Student: Which surface of the target does the binder cover?

Tutor: Its lysine-bearing N-terminal tail, and a patch of loop, strand and helix further along the chain.

Student: The target is a DUF2185 domain-containing protein from Actinokineospora alba: MGAMKSKPKPSRKVYTTKPVVEGERVVWVCHDEDGDWQFFGETYVCEDDGRIIHLGHLLDQDESLRQVLHMPIGFAATRNDETSGWDIAPYEEDDDDEED

The starting antibody Fv, numbered sequentially along each chain, is: VH: DVQLQESGPSLVKPSQTLSLTCSVTGDSVSEGAWSWIRKFPGNRLEYMGFVDEDGDTEYNPSLKSRISITRDTSKNQYYLDLNSVTTEDTATYYCANGGLDYWGQGTLVTVSA VL: DIVLTQSPATLSVTPGNSVSLSCRASQSVYTALHWYQQKSHESPRLLIKYAKVLDSGIPSRFSGSGSGTDFTLSINSVETEDFGMYFCQQLANDPYTFGGGTKLEIK

A model of the two together, with the target as the first chain:
């Protein structure tokens, strides 16, 4: 269920990955059930490559991310490398996302 | 349940300021974003802007020089001020939450000499 | 501004039959498109979020589809309570904009 929402501000701390911080294109954005924001690229990473940064840094790299900041809690946006078109839908926590 | 109710004058003269109040129950105006939308004669809807939980605002650029959205968290109300109105501002005005899933009943404001 | 064009302007239907309403955007809005219902003398009611996600409490006879520029709201087996206006709204670009509406009326 989406909560009543305002867009996150550039000062908001968000989760991302080392490749994204280094310039890799974001292809997955999630507004998770804890109210946190995640911005991931295509490169698979381990836990040591997780990063917490201010949202403004990602927006400076890619203004198209503004297009998905209105998403309520429980939604995710995906796009492929060859288009900038976002597919926005509820994300699924029930798809066997155990740590195996 | 969240309920929103618009109040204010139904008749405003050209060049004056249109001022409306939205009273909110069932939720706190201090949390989340709160919007104003208007519907012109002929069924055209226009998103006017919002005020968020930090008191920051975003406005439709077409209204930016004339619009102000403010709030009073102690009264659980937020407000629309639209300056220098003309007859083209005649519309039904709605308040709504940020997700636009709760709307007030709307209030018709006529701008006429 | 992104222009949303809804068609048809008026759609006449006998209750029990199914209908589809179209919303077309002047440029891609991806899936950032909502649908609202507004009956006479009522405020708008959110039906569908992000092209295809039913809002809480909306009957399952409503569904939405589409992405990019071409979107459809479908109502299976129209009921008498469904008559009224339907609006699409995009959230992809500021300012948010609405379509001109489709009136669903009894045949």
């Amino acid at each position: 269920m989406g909560a009543m929402k305002s867009k996150p501000k550039p000062s908001r701390k968000v989760y991302t990955t080392k490749p994204v911080v280094e310039g890799e294109r974001v292809v997955w954005v999630c507004h998770d059930e804890d109210g946190d924001w995640q911005f991931f690229g295509e490169t698979y990473v381990c836990e040591d490559d997780g990063r917490i940064i201010h949202l403004g840094h990602l927006l400076d790299q890619d203004e198209s991310l503004r297009q998905v900041l209105h998403m309520p809690i429980g939604f995710a946006a995906t796009r492929n490398d060859e288009t900038s078109g976002w597919d926005i839908a509820p994300y699924e926590e029930d798809d066997d996302d155990e740590e195996d | 349940d969240v309920q929103l109710q618009e109040s204010g004058p139904s008749l405003v003269k050209p060049s004056q300021t249109l001022s409306l109040t939205c009273s909110v129950t069932g939720d706190s105006v201090s949390e989340g974003a709160w919007s104003w939308i208007r519907k012109f004669p002929g069924n055209r809807l226009e998103y006017m802007g919002f005020v968020d939980e930090d008191g920051d605002t975003e406005y439709n650029p077409s209204l930016k020089s004339r619009i102000s959205i403010t709030r009073d968290t102690s009264k659980n109300q937020y407000y629309l001020d639209l300056n220098s109105v003309t007859t083209e501002d005649t519309a039904t005005y709605y308040c709504a939450n940020g997700g636009l899933d709760y709307w007030g009943q709307g209030t018709l404001v006529t701008v006429s000499a | 501004d992104i222009v949303l064009t809804q068609s048809p302007a008026t759609l006449s239907v006998t209750p029990g039959n199914s209908v589809s309403l179209s919303c077309r955007a002047s440029q891609s809005v991806y899936t950032a498109l909502h649908w609202y219902q507004q009956k006479s003398h009522e405020s708008p009611r959110l039906l569908i979020k992000y092209a295809k996600v039913l809002d809480s409490g909306i009957p399952s006879r409503f569904s939405g589809s589409g992405s990019g520029t071409d979107f459809t709201l479908s109502i299976n087996s129209v009921e008498t309570e469904d008559f009224g206006m339907y609006f699409c709204q995009q959230l992809a670009n500021d300012p948010y904009t609405f379509g001109g509406g489709t009136k669903l009326e009894i045949k």

Tutor: Every structure and binding effect here is computed; none is measured. The starting design is our first baseline, and only an improvement replaces it.

Student: How does light V53D/S56L affect affinity?

Tutor: Predicted affinity decreases. Light Val53 in CDR-L2 rests against target Phe75 and Pro90, while light Ser56 has no steady contact. The variant has no reliable pose, but a charge probably suits that nonpolar patch poorly.

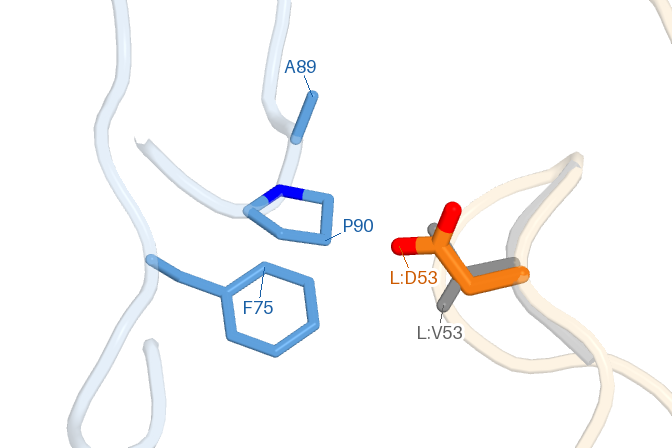
Light V53D overlaid on the baseline pose near Phe75 and Pro90, with the old side chain gray, the new orange and target residues blue. Here and below, any dashes link polar atoms that lie close in one sampled model; some don't hold up in repeat predictions, and the text doesn't count them.

Student: Does heavy D54F with light K52H weaken or strengthen the association?

Tutor: It weakens it greatly in the prediction. Heavy Asp54 in CDR-H2 forms a salt bridge with target Lys9, and light Lys52 forms one with target Asp87. Phenylalanine and mostly neutral histidine would give up both, though the variant's placement is uncertain.

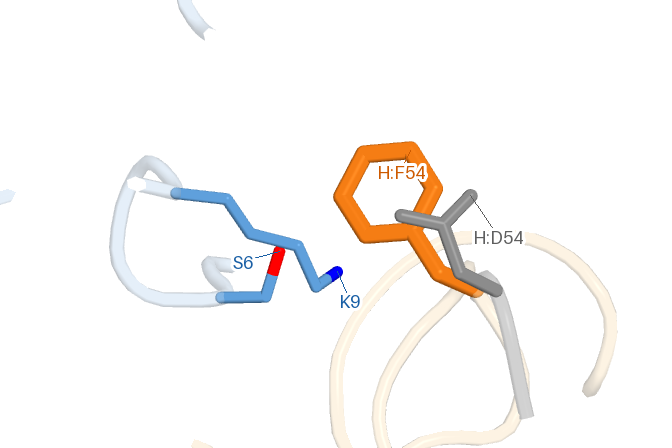
Heavy D54F overlaid on the baseline pose beside target Ser6 and Lys9.

Student: After heavy E53R and light D94E, is binding more or less avid?

Tutor: Far less avid, the model suggests, with no dependable pose. Heavy Glu53 hydrogen-bonds to target Ser6, and light Asp94 in CDR-L3 pairs with target Lys7. Arginine may be repelled by the positive tail; glutamate keeps its charge but reaches further.

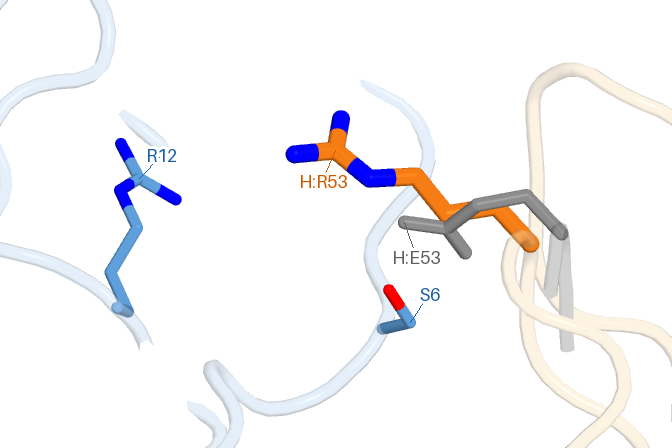
Heavy E53R overlaid on the baseline pose near target Ser6 and Arg12.

Student: What happens with light T31R/L91A?

Tutor: Predicted binding gets much weaker. Light Thr31 in CDR-L1 hydrogen-bonds to the backbone of target Ile88. Light Leu91 lies against target His70 and bonds to it through its own backbone. The new contacts are unresolved, but arginine may crowd one site while alanine underfills the other.

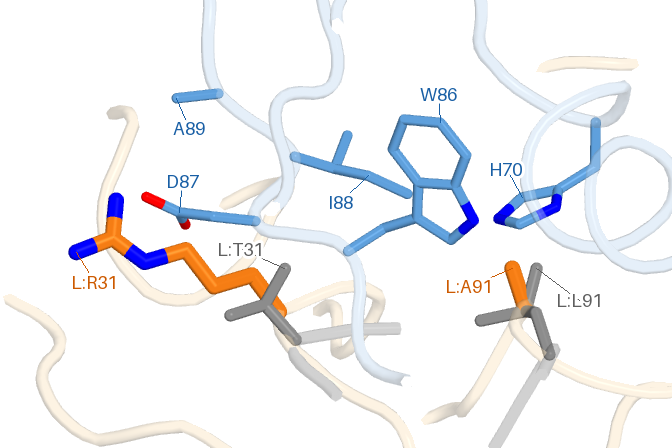
Light T31R/L91A with target His70, Asp87 and Ile88.

Student: Does light L91I/D94N push affinity up or down?

Tutor: Sharply down, as modelled, with no trustworthy pose. Isoleucine branches nearer the backbone than leucine, which could spoil the fit against target His70. Asparagine resembles aspartate but cannot form the salt bridge to target Lys7.

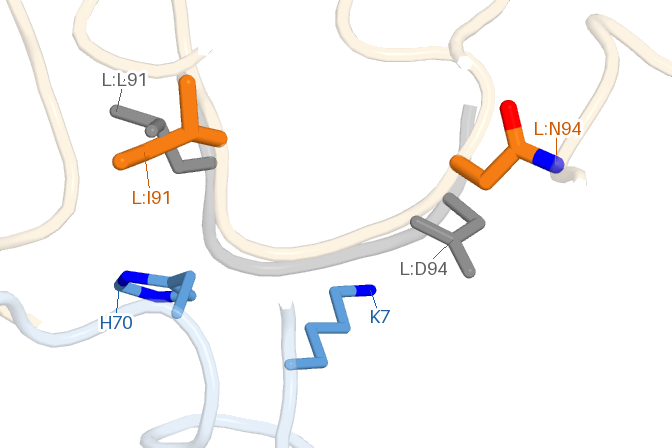
Light L91I/D94N overlaid on the baseline pose beside target Lys7 and His70.

Student: How does heavy A33Y with light K52M fare against the baseline?

Tutor: Far worse in predicted binding. Heavy Ala33 in CDR-H1 sits against target Ser6, perhaps leaving no room for a ring, and methionine lacks the charge that pairs with target Asp87. With no settled pose, either could be responsible.

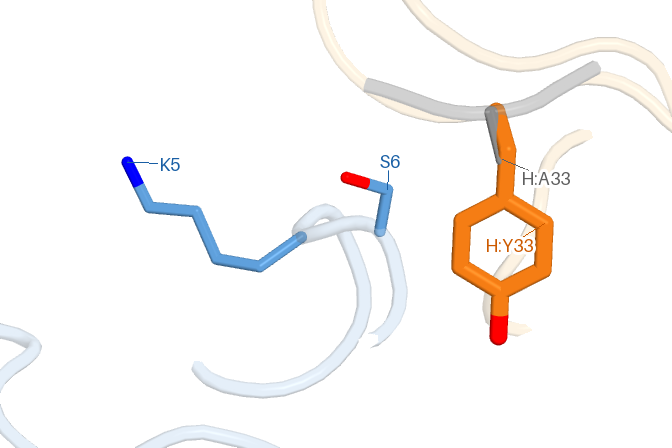
Heavy A33Y beside target Lys5 and Ser6.

Student: Evaluate the effect of heavy D52N/D56F.

Tutor: Computed affinity drops steeply, and the variant cannot be placed with confidence. Both aspartates join heavy Asp54 in salt bridges to target Lys9. Neutral replacements remove most of that acidic cluster, which plausibly holds the lysine.

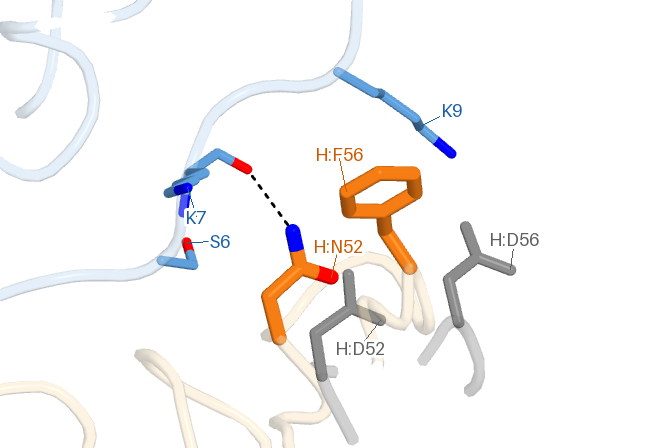
Heavy D52N/D56F near target Ser6, Lys7 and Lys9.

Student: Does light Y30L/Y50M strengthen or weaken the association?

Tutor: It is predicted to weaken it severely. Light Tyr30 hydrogen-bonds to target Gln67 and touches Gly85 and Trp86. Light Tyr50 hydrogen-bonds to target His70 and nestles against Pro72, Phe75 and Ile88. Both replacements remain hydrophobic but lack the ring and hydroxyl, and no clear pose emerges.

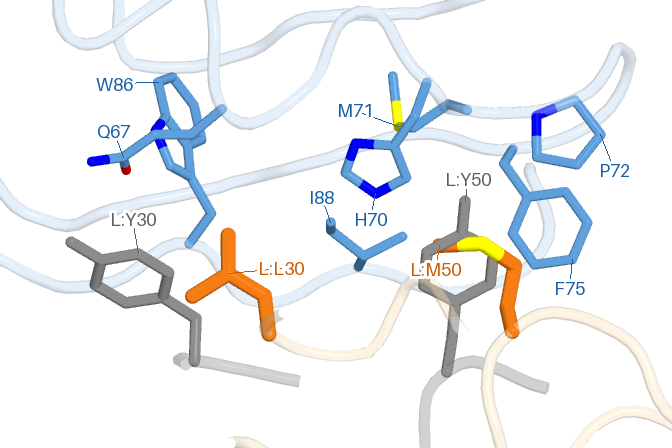
Light Y30L/Y50M with target Gln67, His70, Phe75 and Trp86.

Student: Is binding more or less avid after light Y50V/L91Y?

Tutor: Much less, by prediction. Both positions meet target His70. Valine probably cannot span the surface light Tyr50 covers, and a ring at light 91 may be too bulky, though the geometry is uncertain.

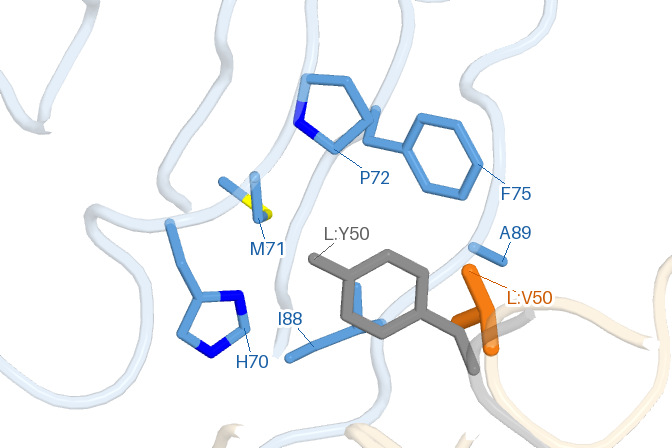
Light Y50V overlaid on the baseline pose near target His70, Pro72, Phe75 and Ile88.

Student: What if we go with heavy D54W/G98V?

Tutor: Modelled binding gets weaker. Tryptophan still lies against target Lys9 but loses the salt bridge. Valine in CDR-H3 presses against target Met4, which glycine only grazed, and hydrogen bonds to target Lys5, Ser6 and Lys7 appear elsewhere. The lost charge may outweigh those gains.

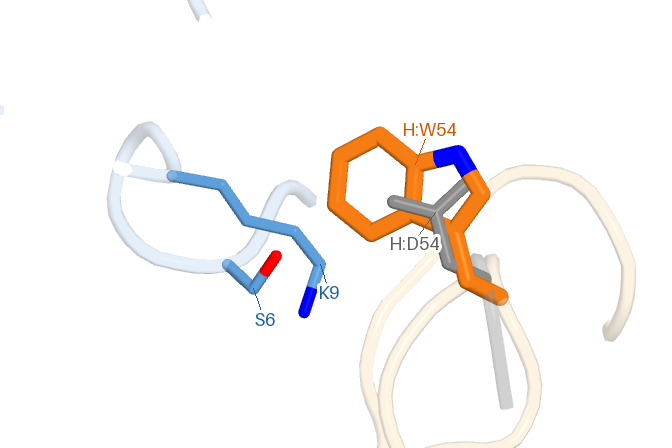
Heavy D54W beside target Ser6 and Lys9.

Student: Which way does heavy G98Q with light Y96M push affinity?

Tutor: Up, in the prediction, so this becomes the baseline. Glutamine lies against target Met4. Light Tyr96 only brushed target Lys7 and His70, and methionine makes no steady contact. Elsewhere, heavy Val2 and Asp27 now touch target Gly2 and Ala3, and heavy Asp52 hydrogen-bonds to Ser6. The tail may be better seated, but neither mutation can be credited alone.

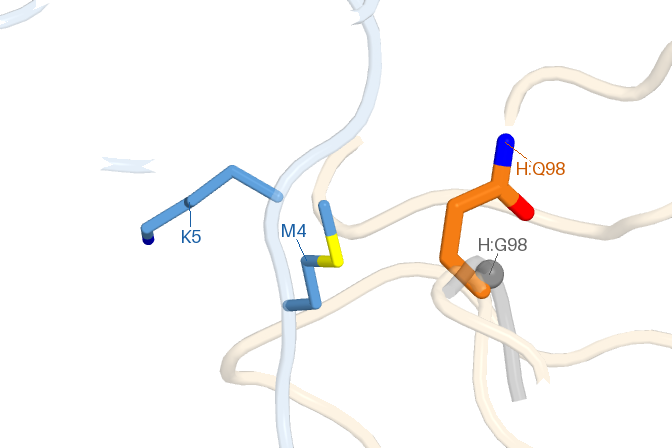
Heavy G98Q beside target Met4 and Lys5.

Student: How does heavy G32T/D101W compare with that baseline?

Tutor: It fares worse in computed binding. Heavy Gly32 only skims the tail, and heavy Asp101 has no steady partner. Both replacements touch target Met4, and tryptophan also reaches Pro72. However, heavy Val2 and Asp27 lose their hold on target Gly2 and Ala3, so the added bulk may displace the tail's tip.

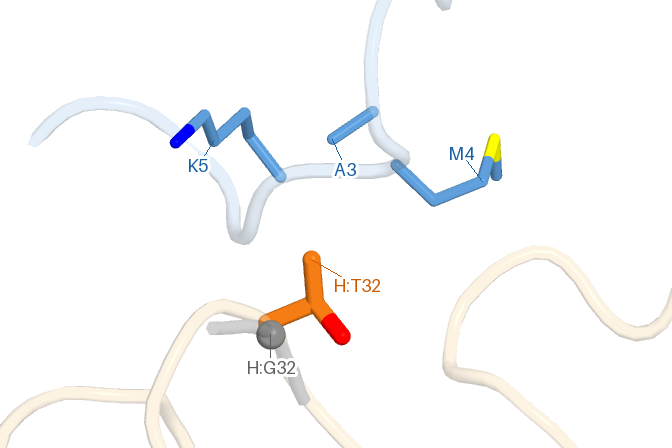
Heavy G32T beside target Ala3, Met4 and Lys5.

Student: What is the effect of heavy A33M/E53Y on affinity?

Tutor: A large predicted decrease, with no reliable pose. In this baseline, heavy Ala33 shares a backbone hydrogen bond with target Met4 and touches Ser6, while heavy Glu53 bonds to both backbone and side chain of Ser6. Bulkier residues could disrupt that close fit.

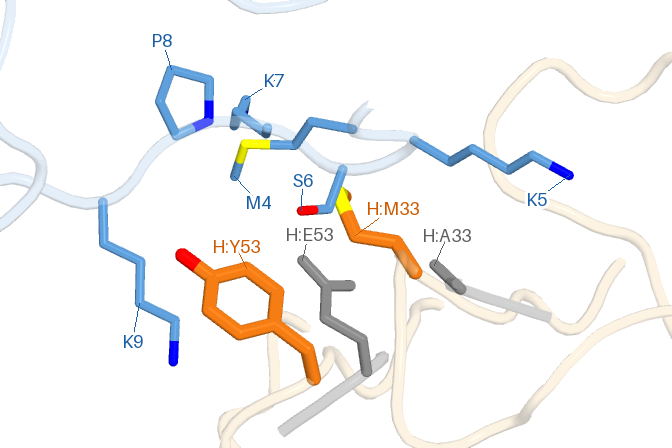
Heavy A33M/E53Y along target Met4 to Lys9.

Student: Does heavy D54R/Y102S weaken or strengthen the association?

Tutor: It weakens it greatly, as modelled. Arginine would put a positive charge beside target Lys9 in place of a salt bridge, and serine removes the ring that touches target Gly2. The actual arrangement is unresolved.

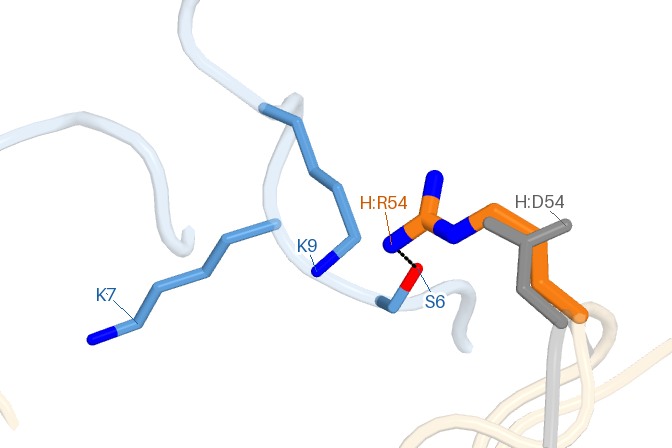
Heavy D54R near target Ser6, Lys7 and Lys9.

Student: After heavy E31Y and light Y30H, is binding more or less avid?

Tutor: Apparently neither; predicted binding looks unchanged, so the baseline stays. Histidine keeps light Tyr30's contacts and adds a hydrogen bond to the backbone of target Trp86. Heavy Glu31's salt bridge and backbone bond to target Lys5 disappear, as do heavy-chain contacts with Gly2 and Ala3. Gains and losses may cancel.

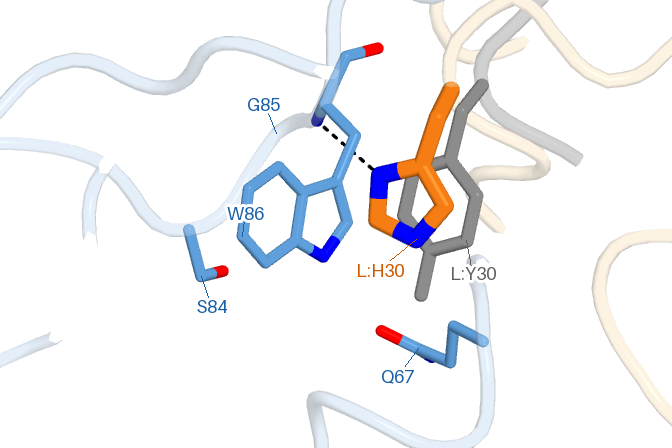
Light Y30H beside target Gln67, Gly85 and Trp86.

Student: What happens with heavy N97V and light Y50S?

Tutor: Binding is expected to get far weaker, and no convincing pose appears. Heavy Asn97 hydrogen-bonds to the backbone of target Gly2, which valine's side chain cannot do. Serine keeps a hydroxyl at light 50, but is probably too small to cover target His70, Pro72, Phe75 and Ile88.

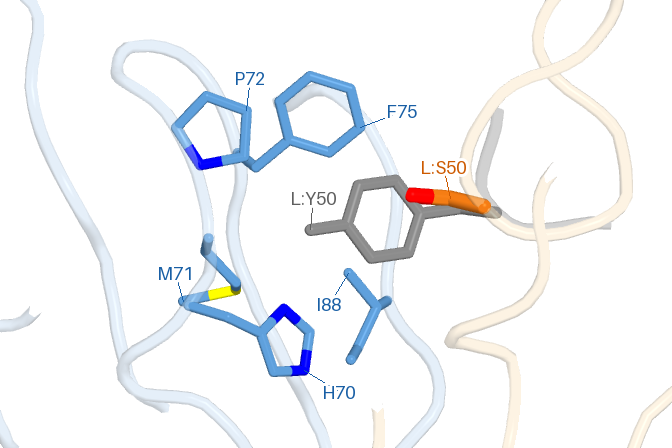
Light Y50S overlaid on the baseline pose near target His70, Pro72, Phe75 and Ile88.

Student: Does light T31L/L91Y move affinity up or down?

Tutor: Far down, by prediction. Leucine lacks threonine's hydroxyl for bonding to the backbone of target Ile88, and tyrosine may again crowd target His70. The pose is too uncertain to tell.

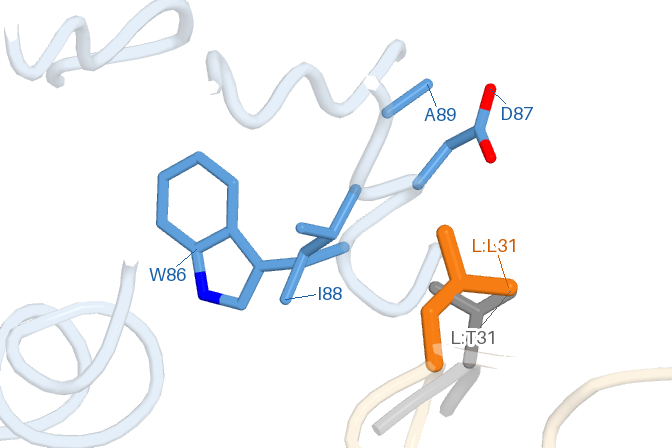
Light T31L overlaid on the baseline pose near target Trp86, Asp87 and Ile88.

Student: How does light S28P/Y30T fare against the baseline?

Tutor: Better in predicted binding, and it becomes the baseline. Light Ser28 has no steady contact, and proline only grazes target Gln67. Threonine still touches target Trp86 but gives up tyrosine's contacts with Gln67 and Gly85. The contacts don't explain the gain; proline might stiffen CDR-L1 in a useful shape.

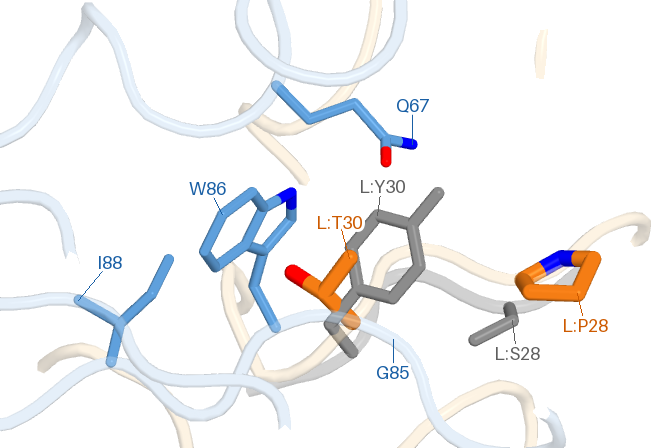
Light S28P/Y30T near target Gln67, Gly85 and Trp86.

Student: Which design is best overall?

Tutor: That one, carrying heavy G98Q and light S28P/Y30T/Y96M. It is predicted to bind far better than the start, with moderate confidence in its interface, although heavy Gln98's contact with target Met4 is no longer evident.

Its sequence is: VH: DVQLQESGPSLVKPSQTLSLTCSVTGDSVSEGAWSWIRKFPGNRLEYMGFVDEDGDTEYNPSLKSRISITRDTSKNQYYLDLNSVTTEDTATYYCANQGLDYWGQGTLVTVSA VL: DIVLTQSPATLSVTPGNSVSLSCRASQPVTTALHWYQQKSHESPRLLIKYAKVLDSGIPSRFSGSGSGTDFTLSINSVETEDFGMYFCQQLANDPMTFGGGTKLEIK

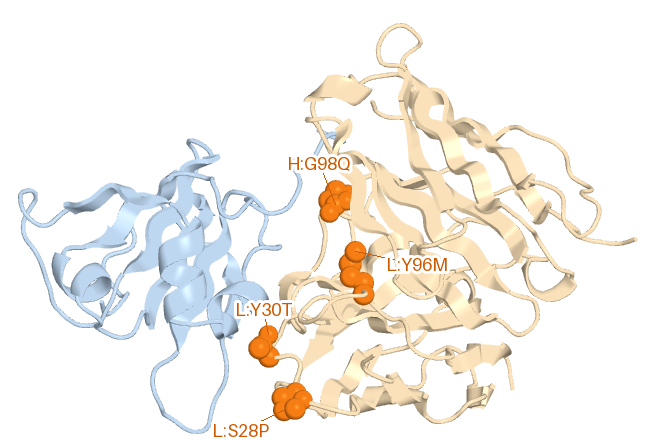
The final complex, with the target pale blue, the binder pale orange and side chains that differ from the start as orange spheres.

Student: So what does this target want from a binder?

Tutor: The mutations come in pairs, so single-position lessons are inferences. Along the tail, the predictions favor acidic side chains: heavy Asp52, Asp54 and Asp56 around target Lys9, heavy Glu53 at Ser6, and light Asp94 at Lys7. They also favor a small residue at heavy 33, with heavy Asp27, Asn97 and Tyr102 holding the tail's tip.

On the other patch, they favor aromatic light Tyr50 across target His70, Pro72, Phe75 and Ile88, with light Leu91 against His70. Light Thr31 supplies a hydroxyl for the Ile88 backbone, light Lys52 a positive charge for Asp87, and light Val53 a nonpolar contact for Pro90. Light 30 need not be aromatic.

They disfavor neutralizing or reversing the acids around target Lys9, shrinking light Tyr50, and adding bulk at heavy 32 or 33, even where it makes new contacts.